# Substitutions in a minibinder against a bacterial serpin

The target is a bacterial serpin of the proteinase inhibitor I4 family.

Target sequence: MKKECVAAILWLLLVGSTGQAADDLQAFPPAGAGMVRFVLPLPEQDDESAFKLELIVGKTVRIDAQNNYFFGGKIEEEVVHDLGTTLYRVSTIGPMAGTIMAVDANTPKVDRFITLGGGPYFIRYNSRLPVVIYVPEGASVRYRLWSAGPEIQVVGEG

Starting binder: MTYKEFKEMLRRNGIYINPEKEVEFTKDGDSYFITFFDIDGQEWEVIVDKKSFEEIKRTYEEEEQQ

Predicted complex (target, then binder):
């Protein structure tokens, strides 16, 4: 119930502003075959330079909880010429690499969100334009907000 | 994907194949595995598609001859 209510509320908010958002998005290309476009609008913040946005791309895999895994692949930037801004693309999700720790055959597998290696991938926080990212079908996009601590400190001479 | 490209993908993740150990290529049913030790002694396994497996293996064998 809670997750369906949250999804419905988010969907209604998008519908309520669709005229503005749809017009802004017209300059971004549609997703090509085998690709999905994700859109993240950013709320306005006081002093946006104090923030970074981490983009996280991955796939949920049913696998052991004991080993470390990552996918090959990378997030790349492309210029949207008409807007003077960028879009983001992961053209392929590459091979999955993992450690080899012995796992008992009776140990249950779990759903894990396995991400691209080589991270983290940071972008500037800019609420004037949405973050638009294209990934292969089956992958999904998550994000994390990073903020600077309040104090700038002095390093002593050594 | 060539073996050189495979090594570069691993390097971007802080993983360096141990040059004094063999890289192993194994298939199990429809799955293709590349297994190696890194320079810290950690063993890794990479699951690849058939096309990548064959190309990495071929180019690895070429590099080993040099």
């Amino acid at each position: 119930m809670k997750k369906e209510c949250v999804a419905a509320i988010l969907w209604l908010l998008l519908v309520g502003s669709t005229g503005q958002a749809a017009d802004d998005l017209q300059a971004f290309p549609p997703a090509g075959a085998g690709m999905v476009r994700f859109v993240l609008p950013l709320p306005e913040q006081d002093d946006e330079s104090a923030f970074k946005l981490e983009l996280i791309v991955g796939k949920t895999v049913r696998i052991d909880a004991q080993n470390n895994y990552f996918f090959g692949g990378k997030i790349e930037e492309e210029v949207v010429h008409d807007l003077g801004t960028t879009l983001y693309r992961v053209s392929t999700i590459g091979p999955m690499a993992g450690t080899i720790m012995a796992v008992d055959a009776n140990t249950p597998k779990v759903d894990r969100f396995i991400t691209l290696g080589g991270g983290p991938y940071f972008i500037r926080y800019n609420s004037r334009l949405p973050v638009v990212i294209y990934v292969p079908e089956g992958a999904s996009v998550r994000y994390r907000l990073w903020s600077a601590g309040p104090e700038i400190q002095v390093v002593g001479e050594g | 994907m060539t073996y050189k490209e495979f090594k570069e993908m691993l390097r971007r993740n802080g993983i360096y194949i141990n040059p004094e150990k063999e890289v192993e290529f194994t298939k199990d049913g429809d799955s293709y595995f590349i297994t190696f030790f890194d320079i810290d002694g950690q063993e890794w396994e990479v699951i690849v598609d058939k096309k990548s497996f064959e190309e990495i293996k071929r180019t690895y064998e070429e590099e080993e001859q040099q």

Every structure and every effect on binding here is a computed prediction, not a measurement.

## Step 1: V46→W

Problem: What does tryptophan do in place of V46, on the binder's third strand?

Solution: V46→W is predicted to bind more weakly and is dropped. Valine rests against the target's P95 and A97, whereas the variant has no reliable placement. The large indole ring probably lacks room.

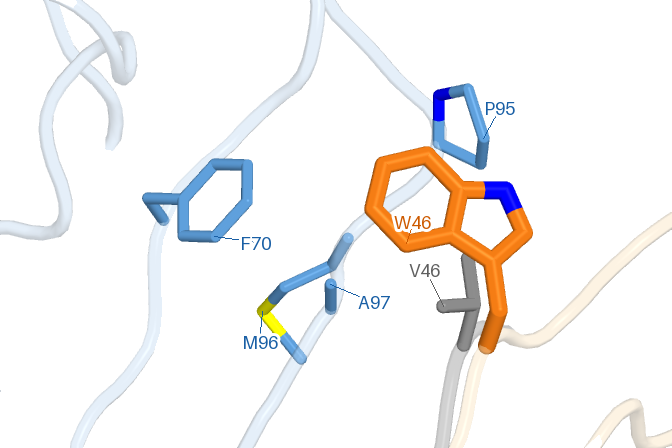
V46→W near target P95 and A97, with the old side chain gray, the new one orange and target residues blue. Only one of the repeated predictions is pictured each time, with dashes for its possible hydrogen bonds; the text goes by what most predictions agree on, which may be fewer bonds.

## Step 2: M9→R

Problem: How does arginine fare at position 9, in the binder's first helix?

Solution: M9→R is expected to hurt, so methionine stays. M9 lies against target G72 and P95, and with arginine the binding mode becomes uncertain. Neither target residue can neutralize a charge, which may explain the loss.

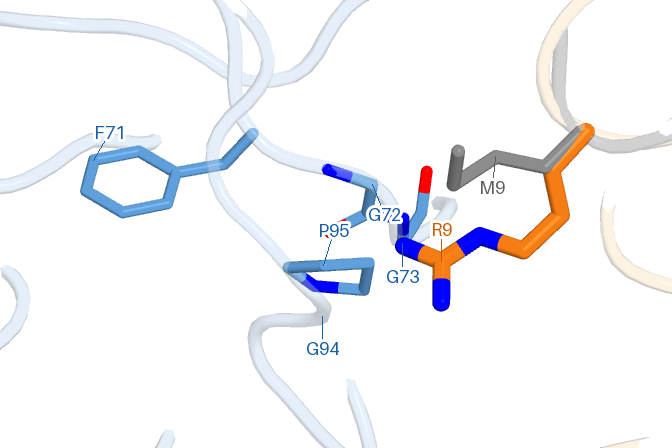
M9→R, overlaid on the earlier pose, near target G72 and P95.

## Step 3: N13→M + E45→K

Problem: What if the binder's first helix and third strand change together?

Solution: The pair is predicted to bind more weakly and is discarded. N13 touches target F70 and G117 and hydrogen-bonds to the G118 backbone. E45 pairs its backbone with target G98 and leans on I100. The variant cannot be placed reliably, and neither substitution can be singled out.

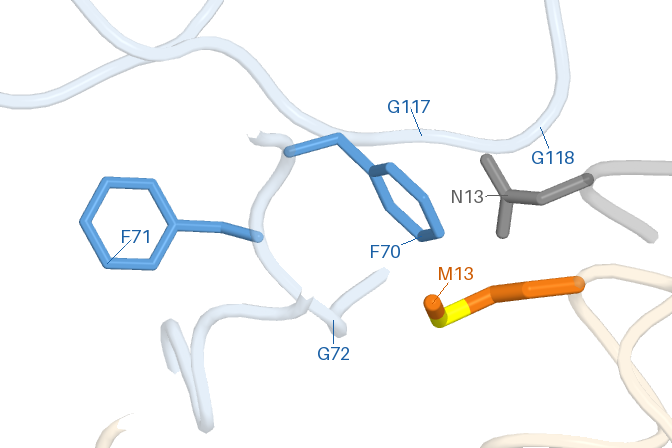
N13→M near target F70, G117 and G118.

## Step 4: I39→T + E45→R

Problem: What comes of a loop threonine at 39 and a strand arginine at 45?

Solution: This pair is predicted to bind more tightly and becomes the best design so far. Position 39 has no lasting target contact before or after, and R45 keeps glutamate's contacts with target G98 and I100. The contacts do not explain the gain.

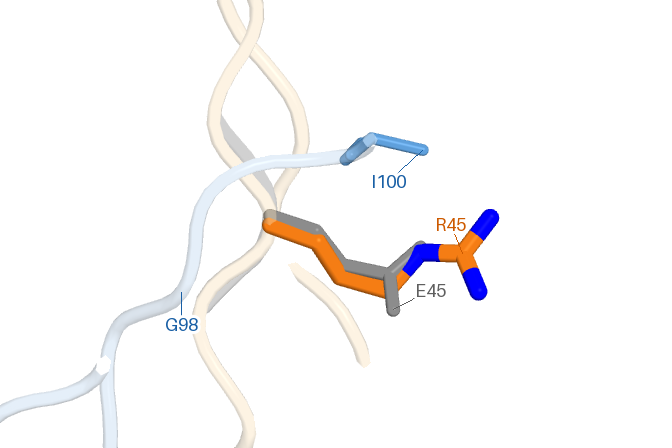
E45→R beside target G98 and I100.

## Step 5: I15→W + R45→Q

Problem: How does the binder respond to tryptophan at loop position 15 and glutamine at 45?

Solution: Predicted binding is much weaker, and neither is kept. I15 sits against target F70 and R45 against I100, but the variant finds no convincing pose. Crowding at F70 is one possible cause.

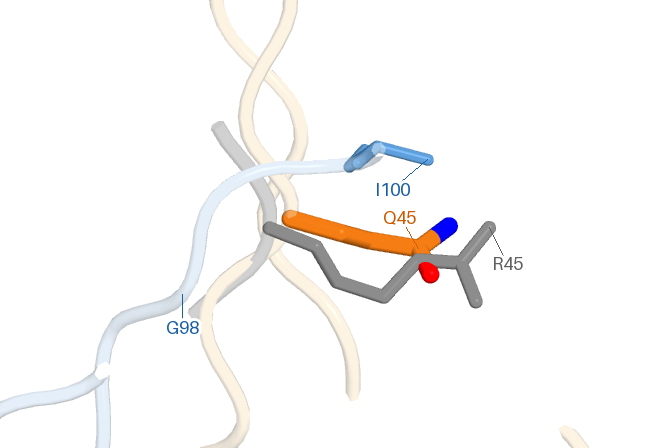
R45→Q, overlaid on the earlier pose, beside target G98 and I100.

## Step 6: N13→R

Problem: What happens when arginine alone replaces the first helix's N13?

Solution: N13→R is expected to hurt badly and is dropped. The modelled complex becomes uncertain. Arginine is probably too long to nestle against target F70 and G117 while bonding to the G118 backbone as asparagine does.

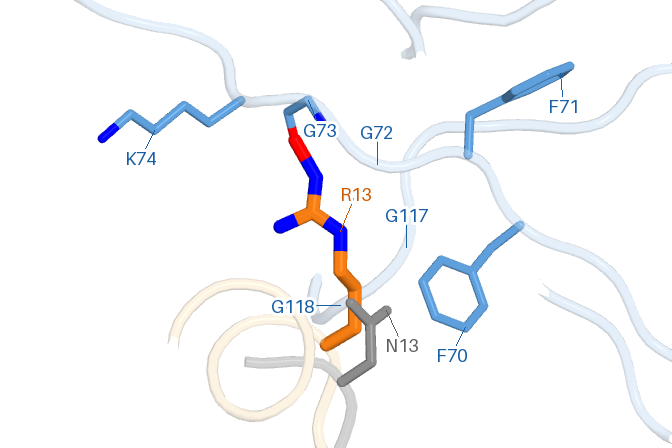
N13→R near target F70, K74, G117 and G118.

## Step 7: E61→K

Problem: What does reversing a charge in the binder's second helix do?

Solution: E61→K leaves predicted binding about the same and is not adopted. Neither side chain makes steady contact with the target, which probably explains the indifference.

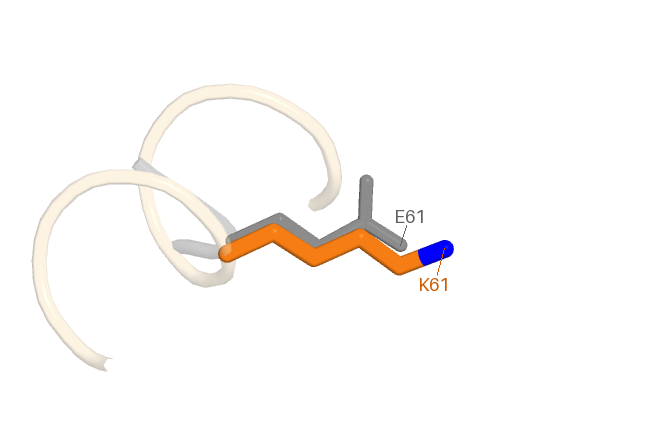
E61→K, with no target residue close enough to draw.

## Step 8: N13→Q

Problem: How does glutamine compare with asparagine at binder position 13?

Solution: N13→Q is predicted to bind more weakly, so asparagine stays. Glutamine keeps the amide and adds just one methylene, yet the variant has no dependable pose. This suggests that the fit at target F70, G117 and G118 depends on length as well as polarity.

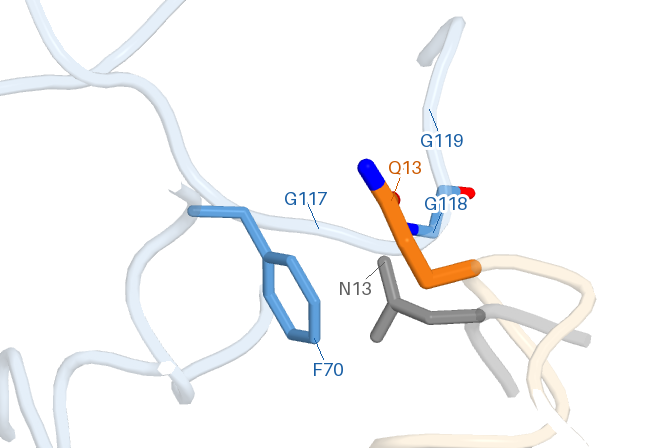
N13→Q near target F70, G117 and G118.

## Step 9: N13→M + W44→Q

Problem: What follows from methionine at helix position 13 and glutamine at strand position 44?

Solution: The pair is expected to hurt greatly and is rejected. W44 spans target F70, A97, G98 and T99, a surface glutamine is unlikely to cover, and methionine lacks N13's hydrogen-bonding amide. Either loss could explain why the variant's placement is uncertain.

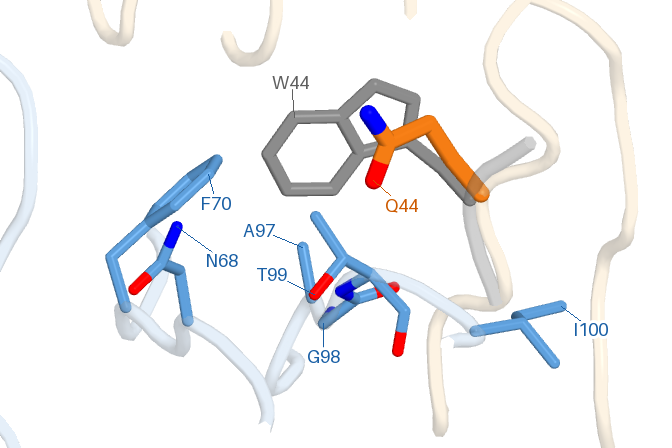
W44→Q, overlaid on the earlier pose, near target F70, A97, G98 and T99.

## Step 10: R45→Q + V48→I

Problem: What do glutamine at 45 and isoleucine at 48 do to the binder's third strand?

Solution: Predicted binding is essentially unchanged, and the best design so far stands. Q45 retains the contacts with target G98 and I100, and I48 meets P95 as valine does. Since glutamine is tolerated here, I15→W looks the likelier cause of the loss in step 5.

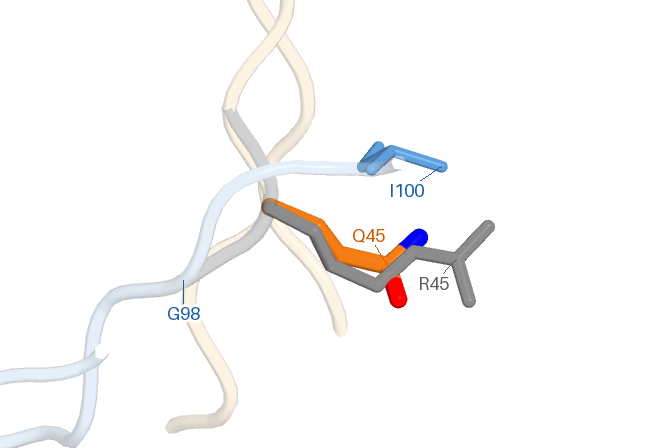
R45→Q beside target G98 and I100.

## Step 11: R12→E + N13→K

Problem: What if two neighbors in the binder's first helix change charge?

Solution: This variant is predicted to bind far more weakly and is set aside. R12 lies near the target's similarly charged K74, so glutamate might seem attractive, but no trustworthy pose emerges. Losing N13's fit is a plausible cause, given steps 6 and 8.

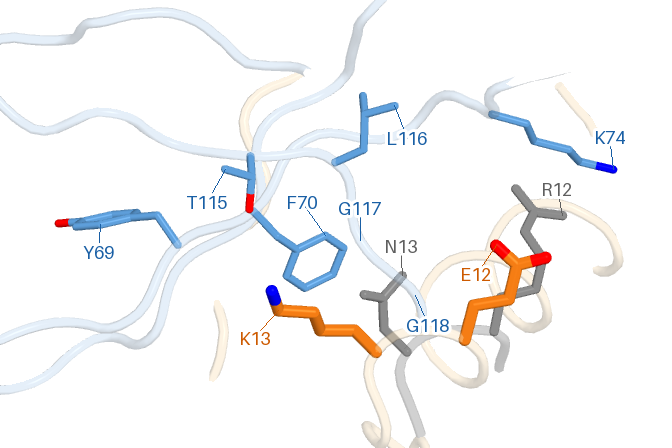
R12→E + N13→K near target F70, K74, G117 and G118.

## Step 12: P19→K + E43→W

Problem: What comes of lysine at loop position 19 and tryptophan at strand position 43?

Solution: The pair is expected to help, and both are carried forward. Position 19 has no steady target contact in either form. E43 touches target I100 and shares a backbone hydrogen bond with it, while W43 keeps only the packing. An indole may suit that nonpolar side chain better, though the two substitutions are not tested separately.

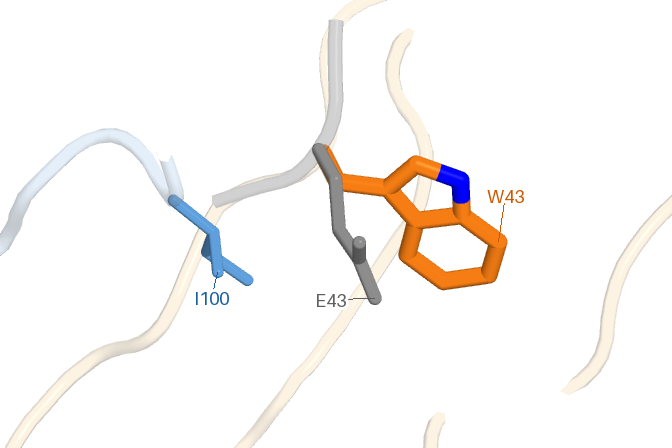
E43→W beside target I100.

## Step 13: R12→P

Problem: How does proline fare at position 12 of the binder's first helix?

Solution: R12→P is predicted to bind more tightly and joins the best design so far. Both residues merely graze target G118, so the contacts offer no explanation. Proline often disrupts helices, but here it may favor a useful backbone shape next to N13.

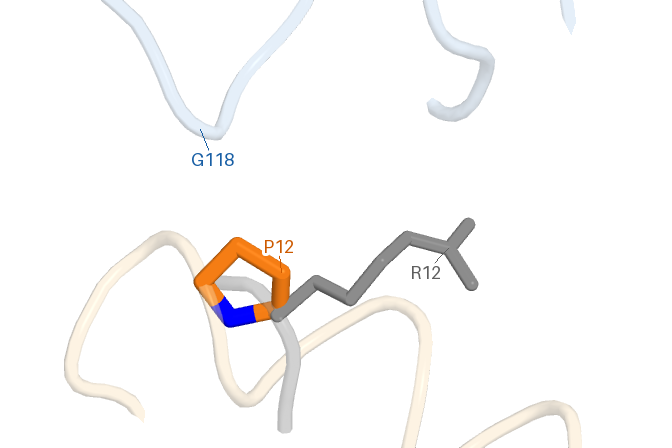
R12→P near target G118.

## Step 14: R45→A

Problem: What happens when the third strand's R45 is shortened to alanine?

Solution: R45→A is expected to hurt, so arginine remains. A45 still bonds to target G98 and touches I100. Binder T35 also gains contact with I100, and W43 gains a backbone hydrogen bond to it. Those gains do not account for the loss; perhaps a longer side chain covers I100 better.

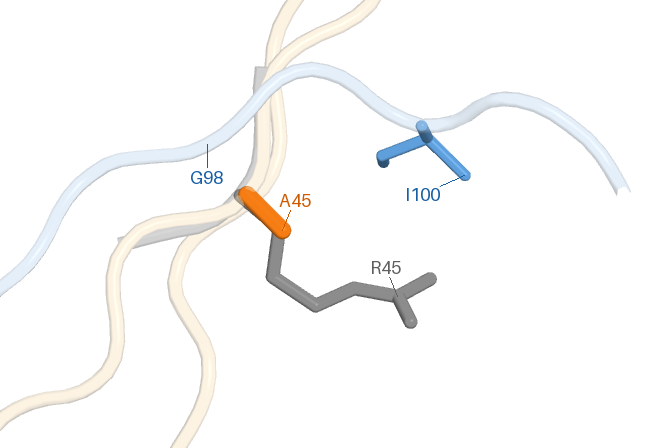
R45→A beside target G98 and I100.

## Step 15: L10→I + R45→K

Problem: What do conservative substitutions in the first helix and third strand do?

Solution: Together they are predicted to bind more weakly and are dropped. I10 packs against target F70, which leucine only brushes, and K45 keeps the contacts with G98 and I100. Nothing in these contacts identifies the cause.

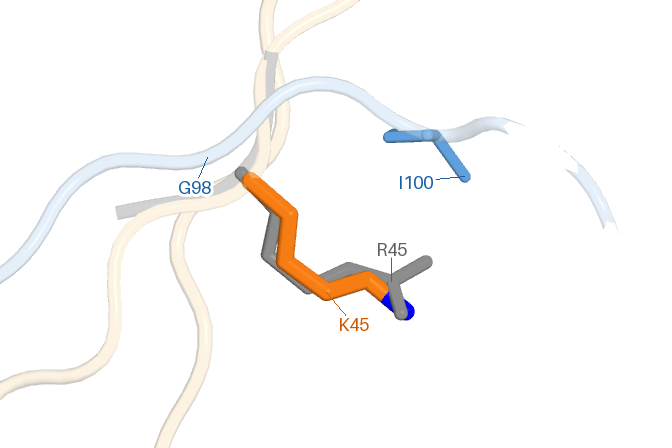
R45→K beside target G98 and I100.

## Step 16: L10→Q + R45→S

Problem: How do uncharged polar residues fare at the same two positions?

Solution: They are expected to hurt severely, and neither is kept. Q10 loses the light touch on target F70, while S45 still meets G98 and I100. Glutamine may unsettle the helix's packing, or serine may cover too little of I100.

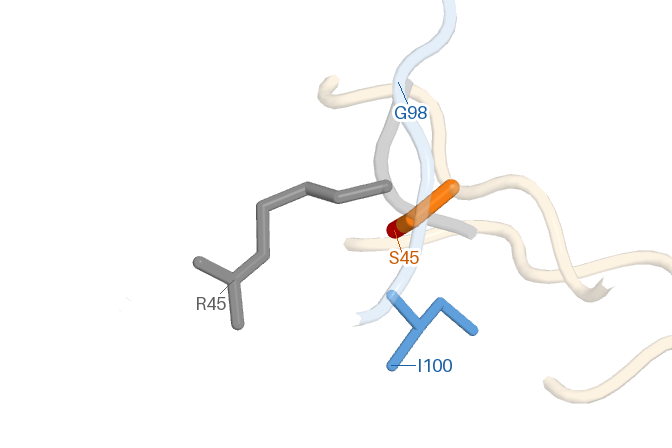
R45→S beside target G98 and I100.

## Step 17: V46→I

Problem: What does one extra carbon do at strand position 46?

Solution: V46→I is predicted to bind much more weakly, so valine stays. Its fit against target P95 and A97 gives way to an uncertain placement. Together with step 1, this suggests a space with little tolerance for anything larger.

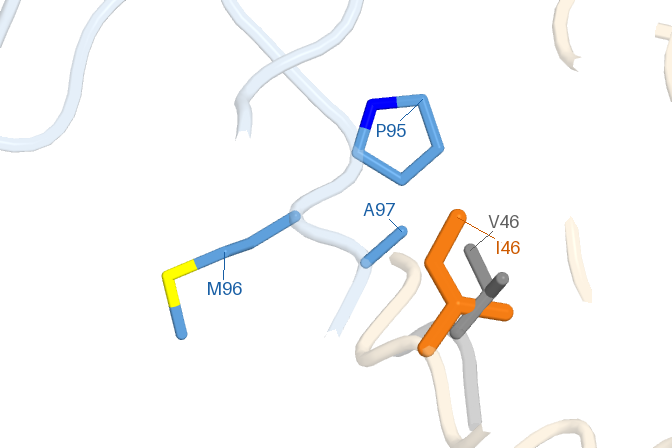
V46→I near target P95, M96 and A97.

## Step 18: I47→T

Problem: How does threonine compare with isoleucine at strand position 47?

Solution: I47→T is expected to help and is kept. Both form the same backbone hydrogen bond with target M96, leaving the gain unexplained by contacts. Threonine may preserve the strand's shape while exposing less nonpolar surface.

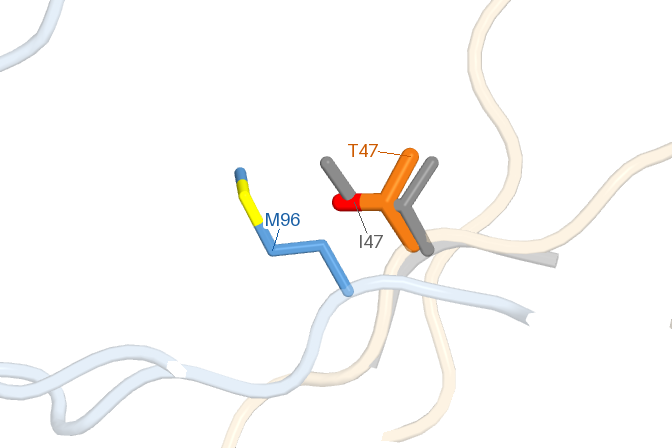
I47→T beside target M96.

## The resulting design

The best design overall carries R12→P + P19→K + I39→T + E43→W + E45→R + I47→T. It is predicted to bind far more tightly than the start, with a confidently modelled interface.

Final binder: MTYKEFKEMLRPNGIYINKEKEVEFTKDGDSYFITFFDTDGQWWRVTVDKKSFEEIKRTYEEEEQQ

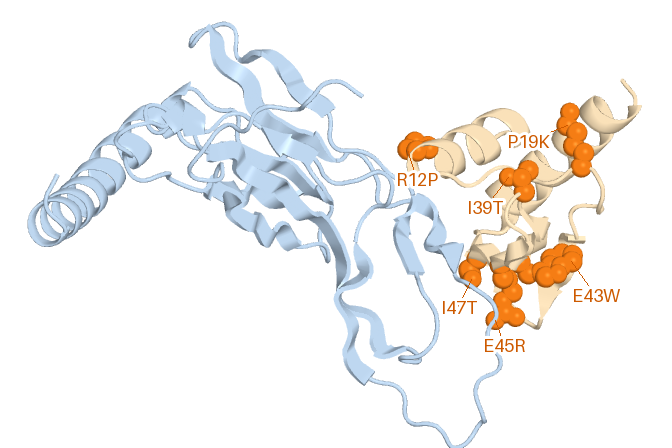
The final complex, with the target pale blue, the binder pale orange and side chains that differ from the start as orange spheres.

## What does this target want from a binder?

The predictions favor a binder strand that pairs with the target's backbone, joining position 45 to G98 and position 47 to M96. Along it, they favor a broad aromatic at 44 over target F70 and A97 to T99, valine at 46, and valine or perhaps isoleucine at 48 against P95. Threonine is preferred to isoleucine at 47. Target I100 is covered by binder W43 and R45, both introduced in pairs, and arginine outperforms alanine at 45.

Beside the strand, the favored binder has a nonpolar methionine at 9 against target G72 and P95, isoleucine at 15 against F70, and proline at 12. Asparagine at 13 supplies a short amide beside the target's G118 backbone.

The predictions argue against replacing N13, enlarging V46, putting arginine at 9 or trimming R45 to alanine. Paired substitutions also suggest caution at L10, I15 and W44. Even one added carbon at 13 or 46 is expected to weaken binding.